User: The target is a putative acyl-CoA thioester hydrolase from Bacillota: MRSKKGEEDMRREKRVSDSSVETMHAVRPVHLNGAGRLFGGQLMEWLDEVAGLVGRRHAEHNITTASVDNLRFIHGVYLDEVVVVIGKATYVGKTSMEVRVDTYVESKDGMRRPINRAYFTMVALDEKDKPTEIPGLLIETEEEKWEWDAAKKRREMRIKRRKEGF
The starting minibinder is: NEEIIIFDIEQLLRSGKFNEEVAKEFLYEIFKHYGGYDEEEVDERVEYYLDRIMKRVKAQKILEEEEEN

The two are predicted to dock like this:
């Protein structure tokens, strides 16, 4: 028999692993800026694509990036290098969620060097572009609990900064 | 450093200091600077990035409204 929690909550929950995404992109000439490095706008869109795929899988609705934390591209990425982008859900609110996006550059020998870890806050929207409720996130491991708690702190800090007008 | 320039345009839109028209002008200048693109390619790139940026800016406003109740 399902617990009384299931009847009272009525909210579906989904696992972190149900929505995780990994993609890879080879840097081609069309991606380069005039200095021969990967254009940061292109890299941002690759990260946003992964965050959106994670969000789409979890939310089961259209989802759009509303905020990004810790987005910094201080190292150049060059022709024929491979960019690996890995996303996973860290926190789910009522109509929004956070996706952690890890970015690496993979060399020809398969070694990966980390270049960025960013946190994308996503908003789920219905067919009329209004916020809509999404499933909860089932926390299964201590690492996932730590990620959830850290994400809550990031959310609290974002809201505090906005209210202080900075 | 053009990564910074694109990101700065998005941040200025988010803060309300830029409007869409100003952001479009800056994107044109960035893509003209890259060279190698004909006018149609520049137009296509500007349209693509501006659309992506504006969608995120709209979503930011929605998130802020939800968080304020």
């Amino acid at each position: 028999m399902r617990s009384k929690k299931g009847e009272e909550d009525m909210r579906r929950e989904k696992r972190v692993s149900d929505s995780s995404v990994e993609t890879m992109h080879a840097v081609r000439p069309v991606h380069l800026n005039g200095a021969g490095r990967l254009f940061g706008g292109q890299l941002m869109e690759w990260l946003d694509e992964v965050a959106g795929l994670v969000g789409r899988r979890h939310a089961e609705h259209n989802i759009t990036t509303a905020s990004v934390d810790n987005l910094r591209f201080i190292h150049g990425v060059y022709l024929d290098e491979v960019v690996v982008v890995i996303g996973k859900a860290t926190y789910v609110g009522k109509t929004s969620m956070e996706v952690r996006v890890d970015t690496y550059v993979e060399s020809k020998d398969g070694m990966r060097r980390p270049i960025n870890r960013a946190y994308f806050t996503m908003v789920a929207l219905d067919e009329k572009d209004k916020p809509t409720e999404i499933p909860g996130l089932l926390i299964e491991t201590e690492e996932e609990k730590w990620e959830w708690d850290a994400a809550k702190k990031r959310r609290e800090m974002r809201i505090k900064r906005r209210k202080e007008g900075f | 450093n053009e990564e910074i320039i694109i990101f700065d345009i998005e941040q200025l839109l988010r803060s309300g200091k830029f409007n869409e028209e100003v952001a479009k002008e800056f994107l044109y200048e960035i893509f003209k600077h890259y060279g190698g693109y004909d006018e149609e390619e520049v137009d296509e790139r500007v349209e693509y990035y501006l659309d992506r940026i504006m969608k995120r800016v709209k979503a930011q406003k929605i998130l802020e409204e939800e968080e304020e109740n």
Where do they meet?

Advisor: The three-helix binder lies across the target's loop around F39, its helix carrying E45 and D48, strands including T64 to V68, and a helix bearing R155, R158 and R162. All structures and binding effects here are computed, not measured.

User: Take the starting binder as the current lead. With Y to H at position 49 and L to M at 63, does binding stay the same?

Advisor: No, it is predicted to decrease. In helix 3, Y49 rests on target F39, G41 and E45, and L63 on target A66, T121 and V123. The mutant has no reliable pose, so either lost fit could be responsible.

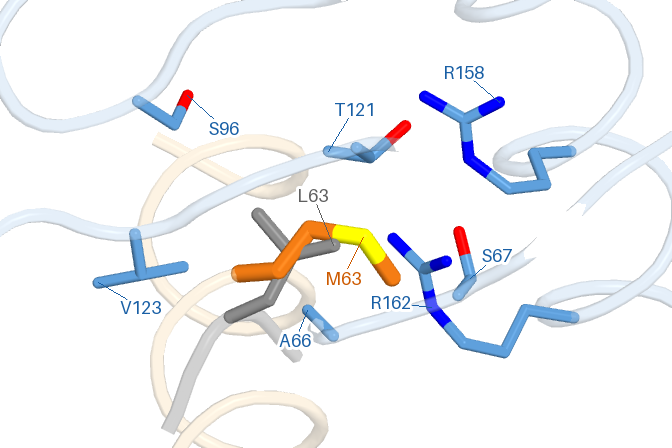
L to M at 63 near target A66, T121 and V123, with the old side chain gray, the new orange and target residues blue. The close-ups each come from a single predicted structure, whose polar contacts are dashed; the text follows the consensus of the predictions, so the two can differ.

User: Would you keep or drop E to A at position 3 with E to V at 64?

Advisor: Keep it; predicted binding improves, making this the current lead. In helix 1, A3 retains target G40 and adds F73, a nonpolar neighbor that plausibly suits alanine better than glutamate. V64, like E64, lies against target R162. Binder N1 and E2 also gain hydrogen bonds.

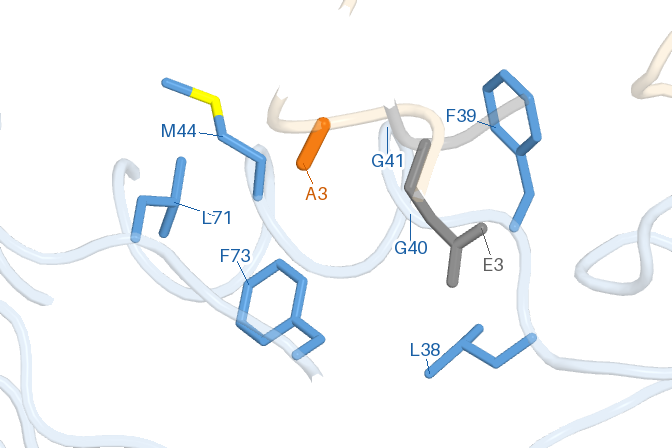
E to A at 3 near target G40 and F73.

User: Is N to G at position 1 with R to S at 14 worse than the current lead?

Advisor: Yes, it is predicted to be worse. Terminal N1 and helix 1's R14 hydrogen-bond to the backbone of target F73 and A66, respectively. Neither shorter replacement holds a contact, probably for lack of reach.

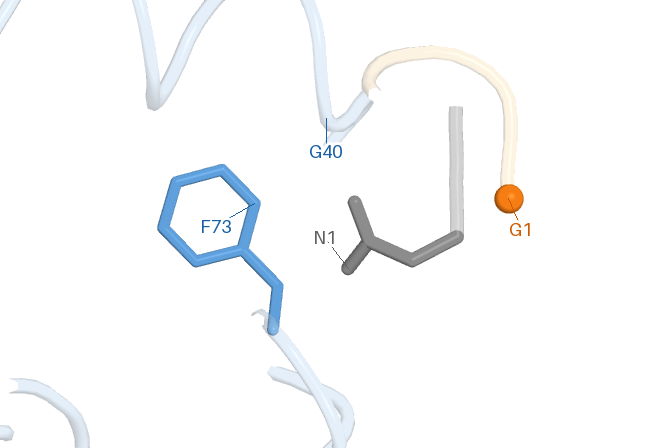
N to G at 1 near target G40 and F73.

User: Is binding unchanged by R to Q at position 56 with A to E at 59?

Advisor: No, predicted binding falls sharply, with no dependable pose. In helix 3, R56 lies on target T65, and A59 against target T64 and A66. Glutamate may be too bulky there, though the missing arginine could also matter.

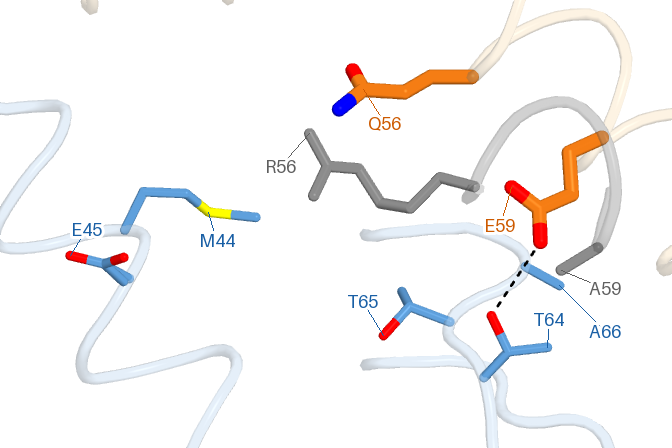
R to Q at 56 and A to E at 59 near target T64, T65 and A66.

User: Keep or drop R to Q at position 52 with R to E at 56?

Advisor: Drop it; modelled binding suffers greatly, and no convincing pose emerges. Binder R52 forms salt bridges with target E45 and D48. Removing both arginines and adding an acid near that acidic patch likely causes repulsion.

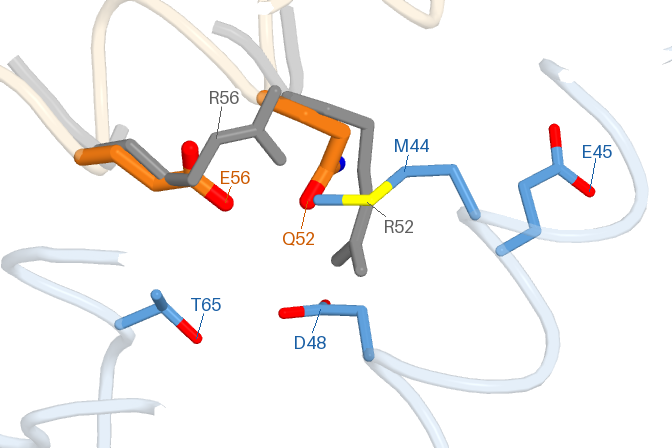
R to Q at 52 and R to E at 56 near target E45 and D48.

User: Does G to H at position 35 with Q to V at 60 bind worse?

Advisor: Yes, far worse in the prediction, without a trustworthy pose. G35, ending helix 2, shares a backbone hydrogen bond with target G34, while Q60 only grazes target A66. Histidine may crowd that close backbone approach.

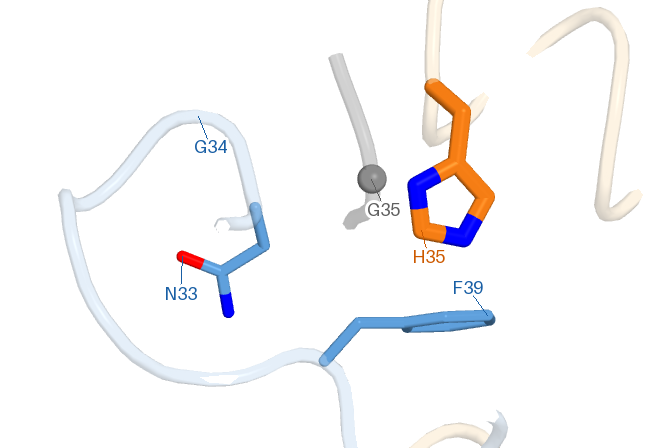
G to H at 35 near target N33, G34 and F39.

User: Would K to R at position 55 with A to G at 59 leave binding the same?

Advisor: No, it is expected to decrease. Either residue at binder position 55 merely brushes target T64. G59 loses alanine's snug contact with target T64 and A66, and glycine may also loosen helix 3.

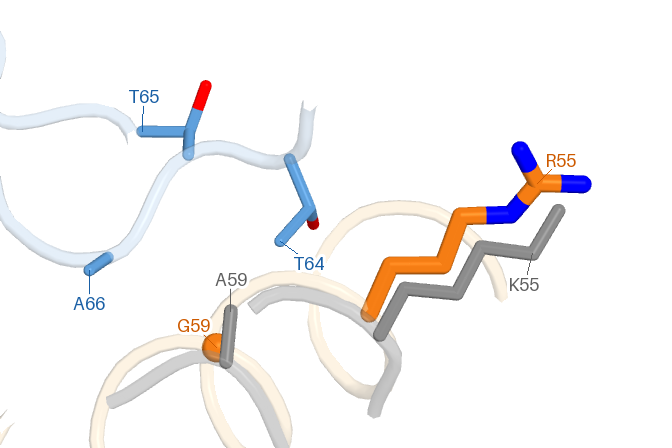
K to R at 55 and A to G at 59 near target T64, T65 and A66.

User: Would you keep R to K at position 14 with Y to F at 37?

Advisor: Keep it; computed binding improves, and it becomes the current lead. K14 preserves the hydrogen bond to target A66, while loop residue F37 gives up tyrosine's bond to target L32. Binder R56 regains a salt bridge with target D48, but the contacts don't clearly explain the gain.

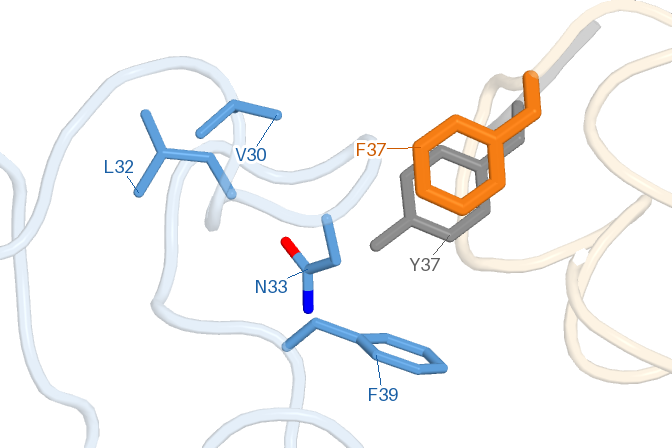
Y to F at 37 near target L32 and F39.

User: Is G to N at position 35 with R to H at 52 worse?

Advisor: Yes, the prediction is worse. Binder N35, like the glycine, only skims the target loop around N33. H52 loses the salt bridges to target E45 and D48 and offers no lasting contact instead, the likelier cause.

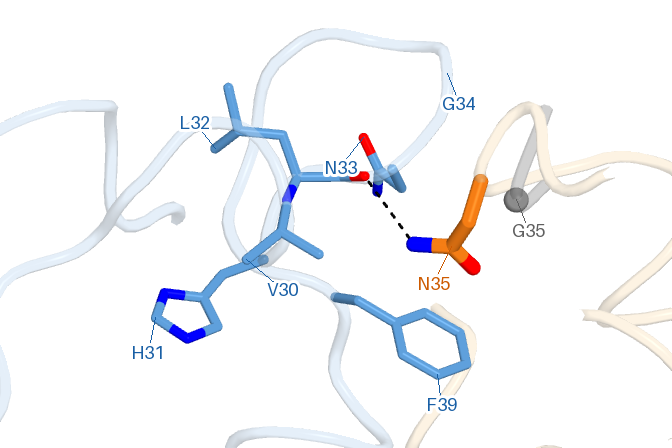
G to N at 35 near target L32, N33 and F39.

User: Does binding hold steady with Y to D at position 34 and E to Q at 67?

Advisor: No, predicted binding decreases. In helix 2, D34 keeps the backbone bond to target G34. Late in helix 3, E67 pairs with target R155, R158 and R162, whereas neutral Q67 manages just a backbone hydrogen bond to R155. That arginine cluster appears to favor an acid.

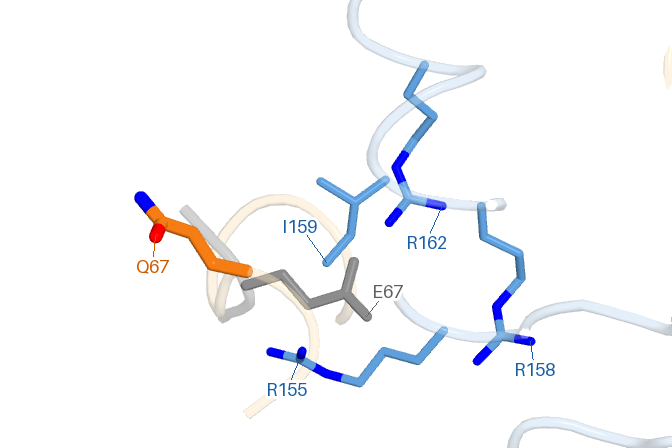
E to Q at 67 near target R155, R158 and R162.

User: Keep or drop G to V at position 36 with A to D at 59?

Advisor: Drop it; predicted binding suffers badly, leaving no reliable pose. Binder G36 sits in a loop, just reaching target G34. Valine could strain that turn, and aspartate puts charge where A59 fits against target T64 and A66.

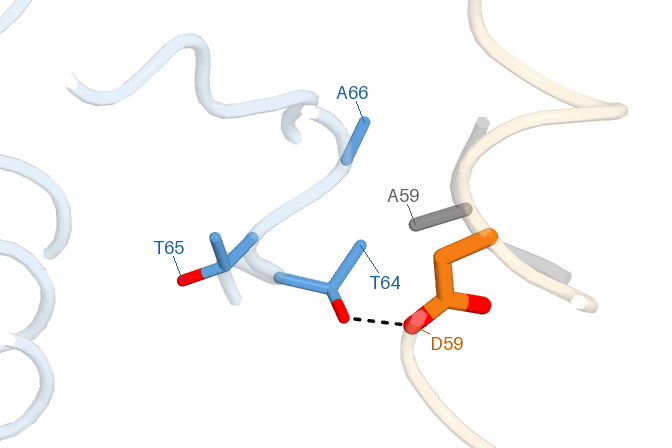
A to D at 59 near target T64, T65 and A66.

User: Is F to Y at position 7 with R to F at 52 worse?

Advisor: No, it is predicted to be better and becomes the current lead. In helix 1, Y7 keeps phenylalanine's contacts with target V68 and L71 and adds a hydrogen bond to V68's backbone. F52 trades salt bridges for packing against target E45 and D48, so charge there seems dispensable.

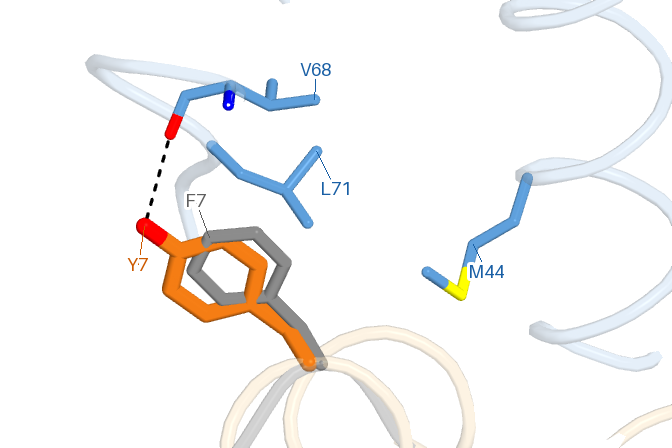
F to Y at 7 near target V68 and L71.

User: With I to E at position 4 and F to N at 31, is binding the same?

Advisor: No, modelled binding increases, so both carry forward. In helix 1, I4 hardly reaches target L71, whereas E4 lies against target R72 and hydrogen-bonds to F73's backbone; the nearby positive charge may suit it. In helix 2, N31 largely gives up target F39, which binder I30 now contacts.

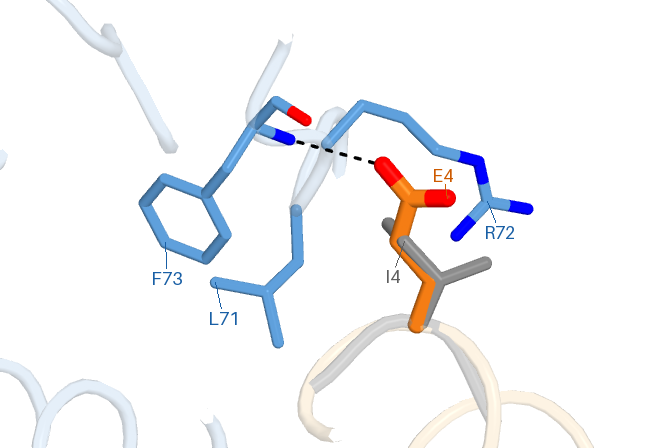
I to E at 4 near target L71, R72 and F73.

User: Would you keep R to M at position 56 with E to N at 68?

Advisor: Drop it; predicted binding is much weaker. M56 still lies on target T65 but cannot form arginine's salt bridge with D48, and binder K14 loses its hydrogen bond. Binder position 68 only grazes target R162 either way.

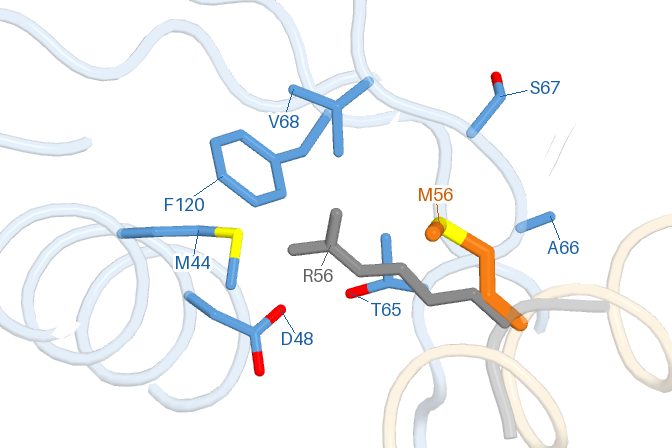
R to M at 56 near target D48, T65 and A66.

User: Is R to M at position 56 with A to G at 59 worse?

Advisor: Yes, it is computed to be far worse. The salt bridge to target D48 and binder K14's bond vanish again, and G59 sits only loosely by target T64 and A66. The repetition suggests R56's charge matters, though it never changes alone.

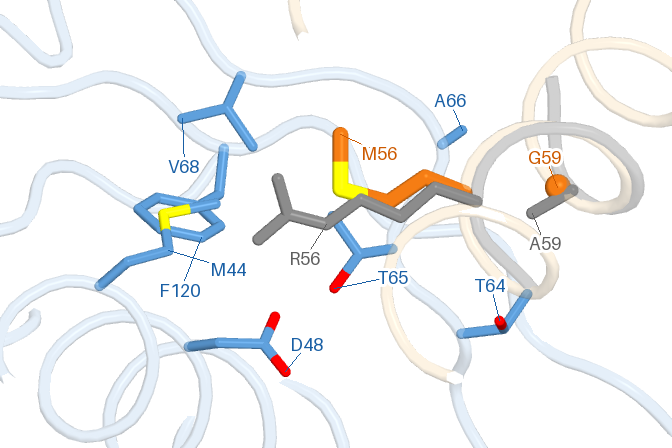
R to M at 56 and A to G at 59 near target D48, T64 and A66.

User: Would binding stay the same with Y to N at position 7 and Q to Y at 60?

Advisor: Yes, about the same in the prediction, so the current lead stays. N7 keeps target L71 but loses V68, while Y60 settles more fully on target A66. These effects might cancel, or both be small.

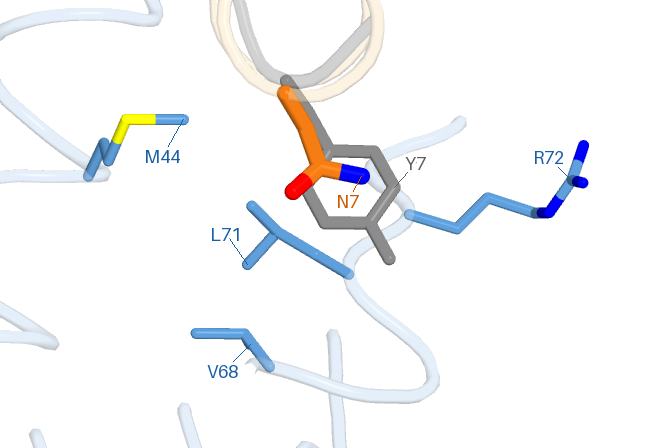
Y to N at 7 near target V68 and L71.

User: Keep or drop N to Y at position 1 with E to L at 2?

Advisor: Drop it; expected binding drops steeply, with no credible pose. Binder N1 now makes only glancing contact, but E2, starting helix 1, hydrogen-bonds to target N33 and G40's backbone. Leucine's side chain cannot do that, and tyrosine may add crowding.

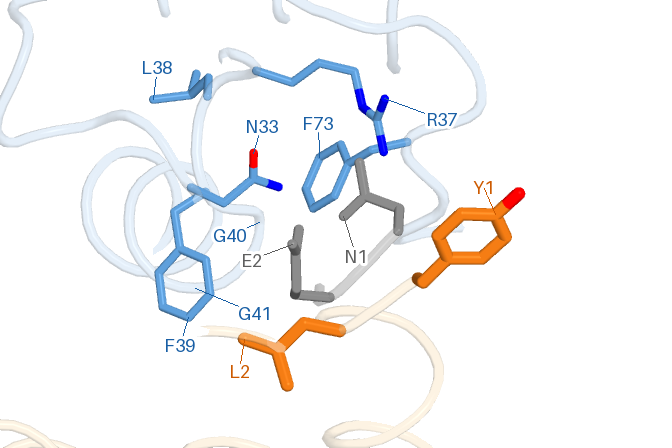
N to Y at 1 and E to L at 2 near target N33, F39 and G40.

User: Is Y to N at position 7 with Q to N at 11 worse?

Advisor: No, it is predicted to be roughly equivalent, and is not carried forward. N7 again loses target V68, and position 11 in helix 1 has no stable contact either way. Tyrosine's hydrogen bond apparently contributes little.

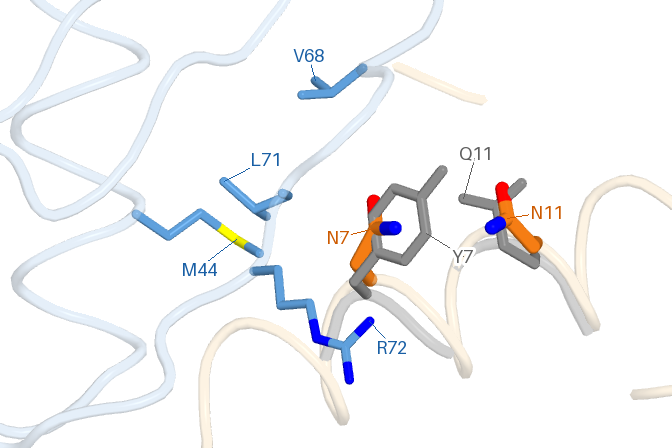
Y to N at 7 and Q to N at 11, with target V68 and L71.

User: Does Y to N at position 7 with F to M at 18 leave binding unchanged?

Advisor: Yes, predicted binding is about level, and the current lead stands. N7 retains target L71, and loop position 18 makes no lasting contact. This tolerance hints that binder F52 mattered more than Y7 when they arrived together.

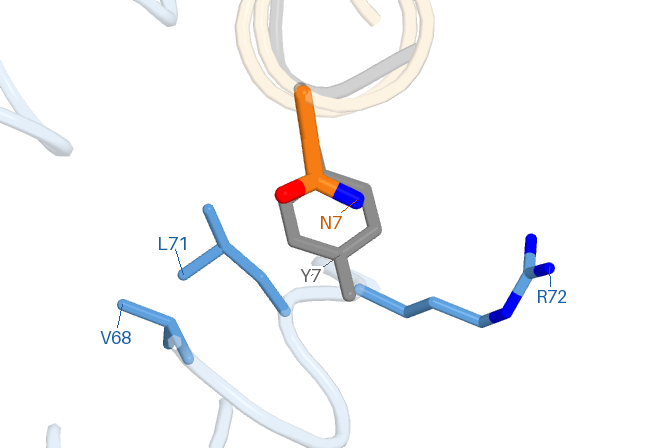
Y to N at 7 near target V68, L71 and R72.

User: Which design is best overall?

Advisor: The current lead, carrying A3, E4, Y7, K14, N31, F37, F52 and V64, is predicted to bind far better than the start: NEAEIIYDIEQLLKSGKFNEEVAKEFLYEINKHYGGFDEEEVDERVEYYLDFIMKRVKAQKILVEEEEN

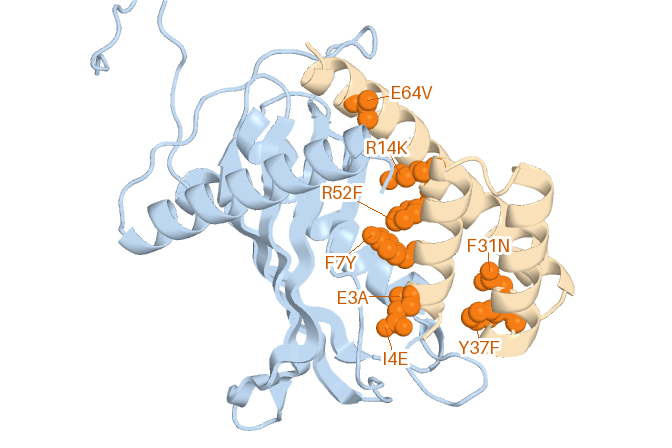
The final complex, with target pale blue, binder pale orange and side chains that differ from the start as orange spheres.

User: What does this target want from a binder?

Advisor: Mutations come in pairs, so individual preferences are inferences. In helix 3, the predictions favor arginine at 56 for target D48, an acid at 67 for the arginine cluster, and alanine at 59 against target T64 and A66. Binder Y49, F52 and L63 supply broad packing.

In helix 1, they favor hydrogen-bonding glutamates at 2 and 4, a small residue at 3, and lysine or arginine at 14 to reach target A66. Position 7 accepts tyrosine or asparagine.

They disfavor neutral or acidic replacements at 56, acids or glycine at 59, leucine at 2, neutralizing 67, and larger residues replacing the binder's glycines at 35 and 36.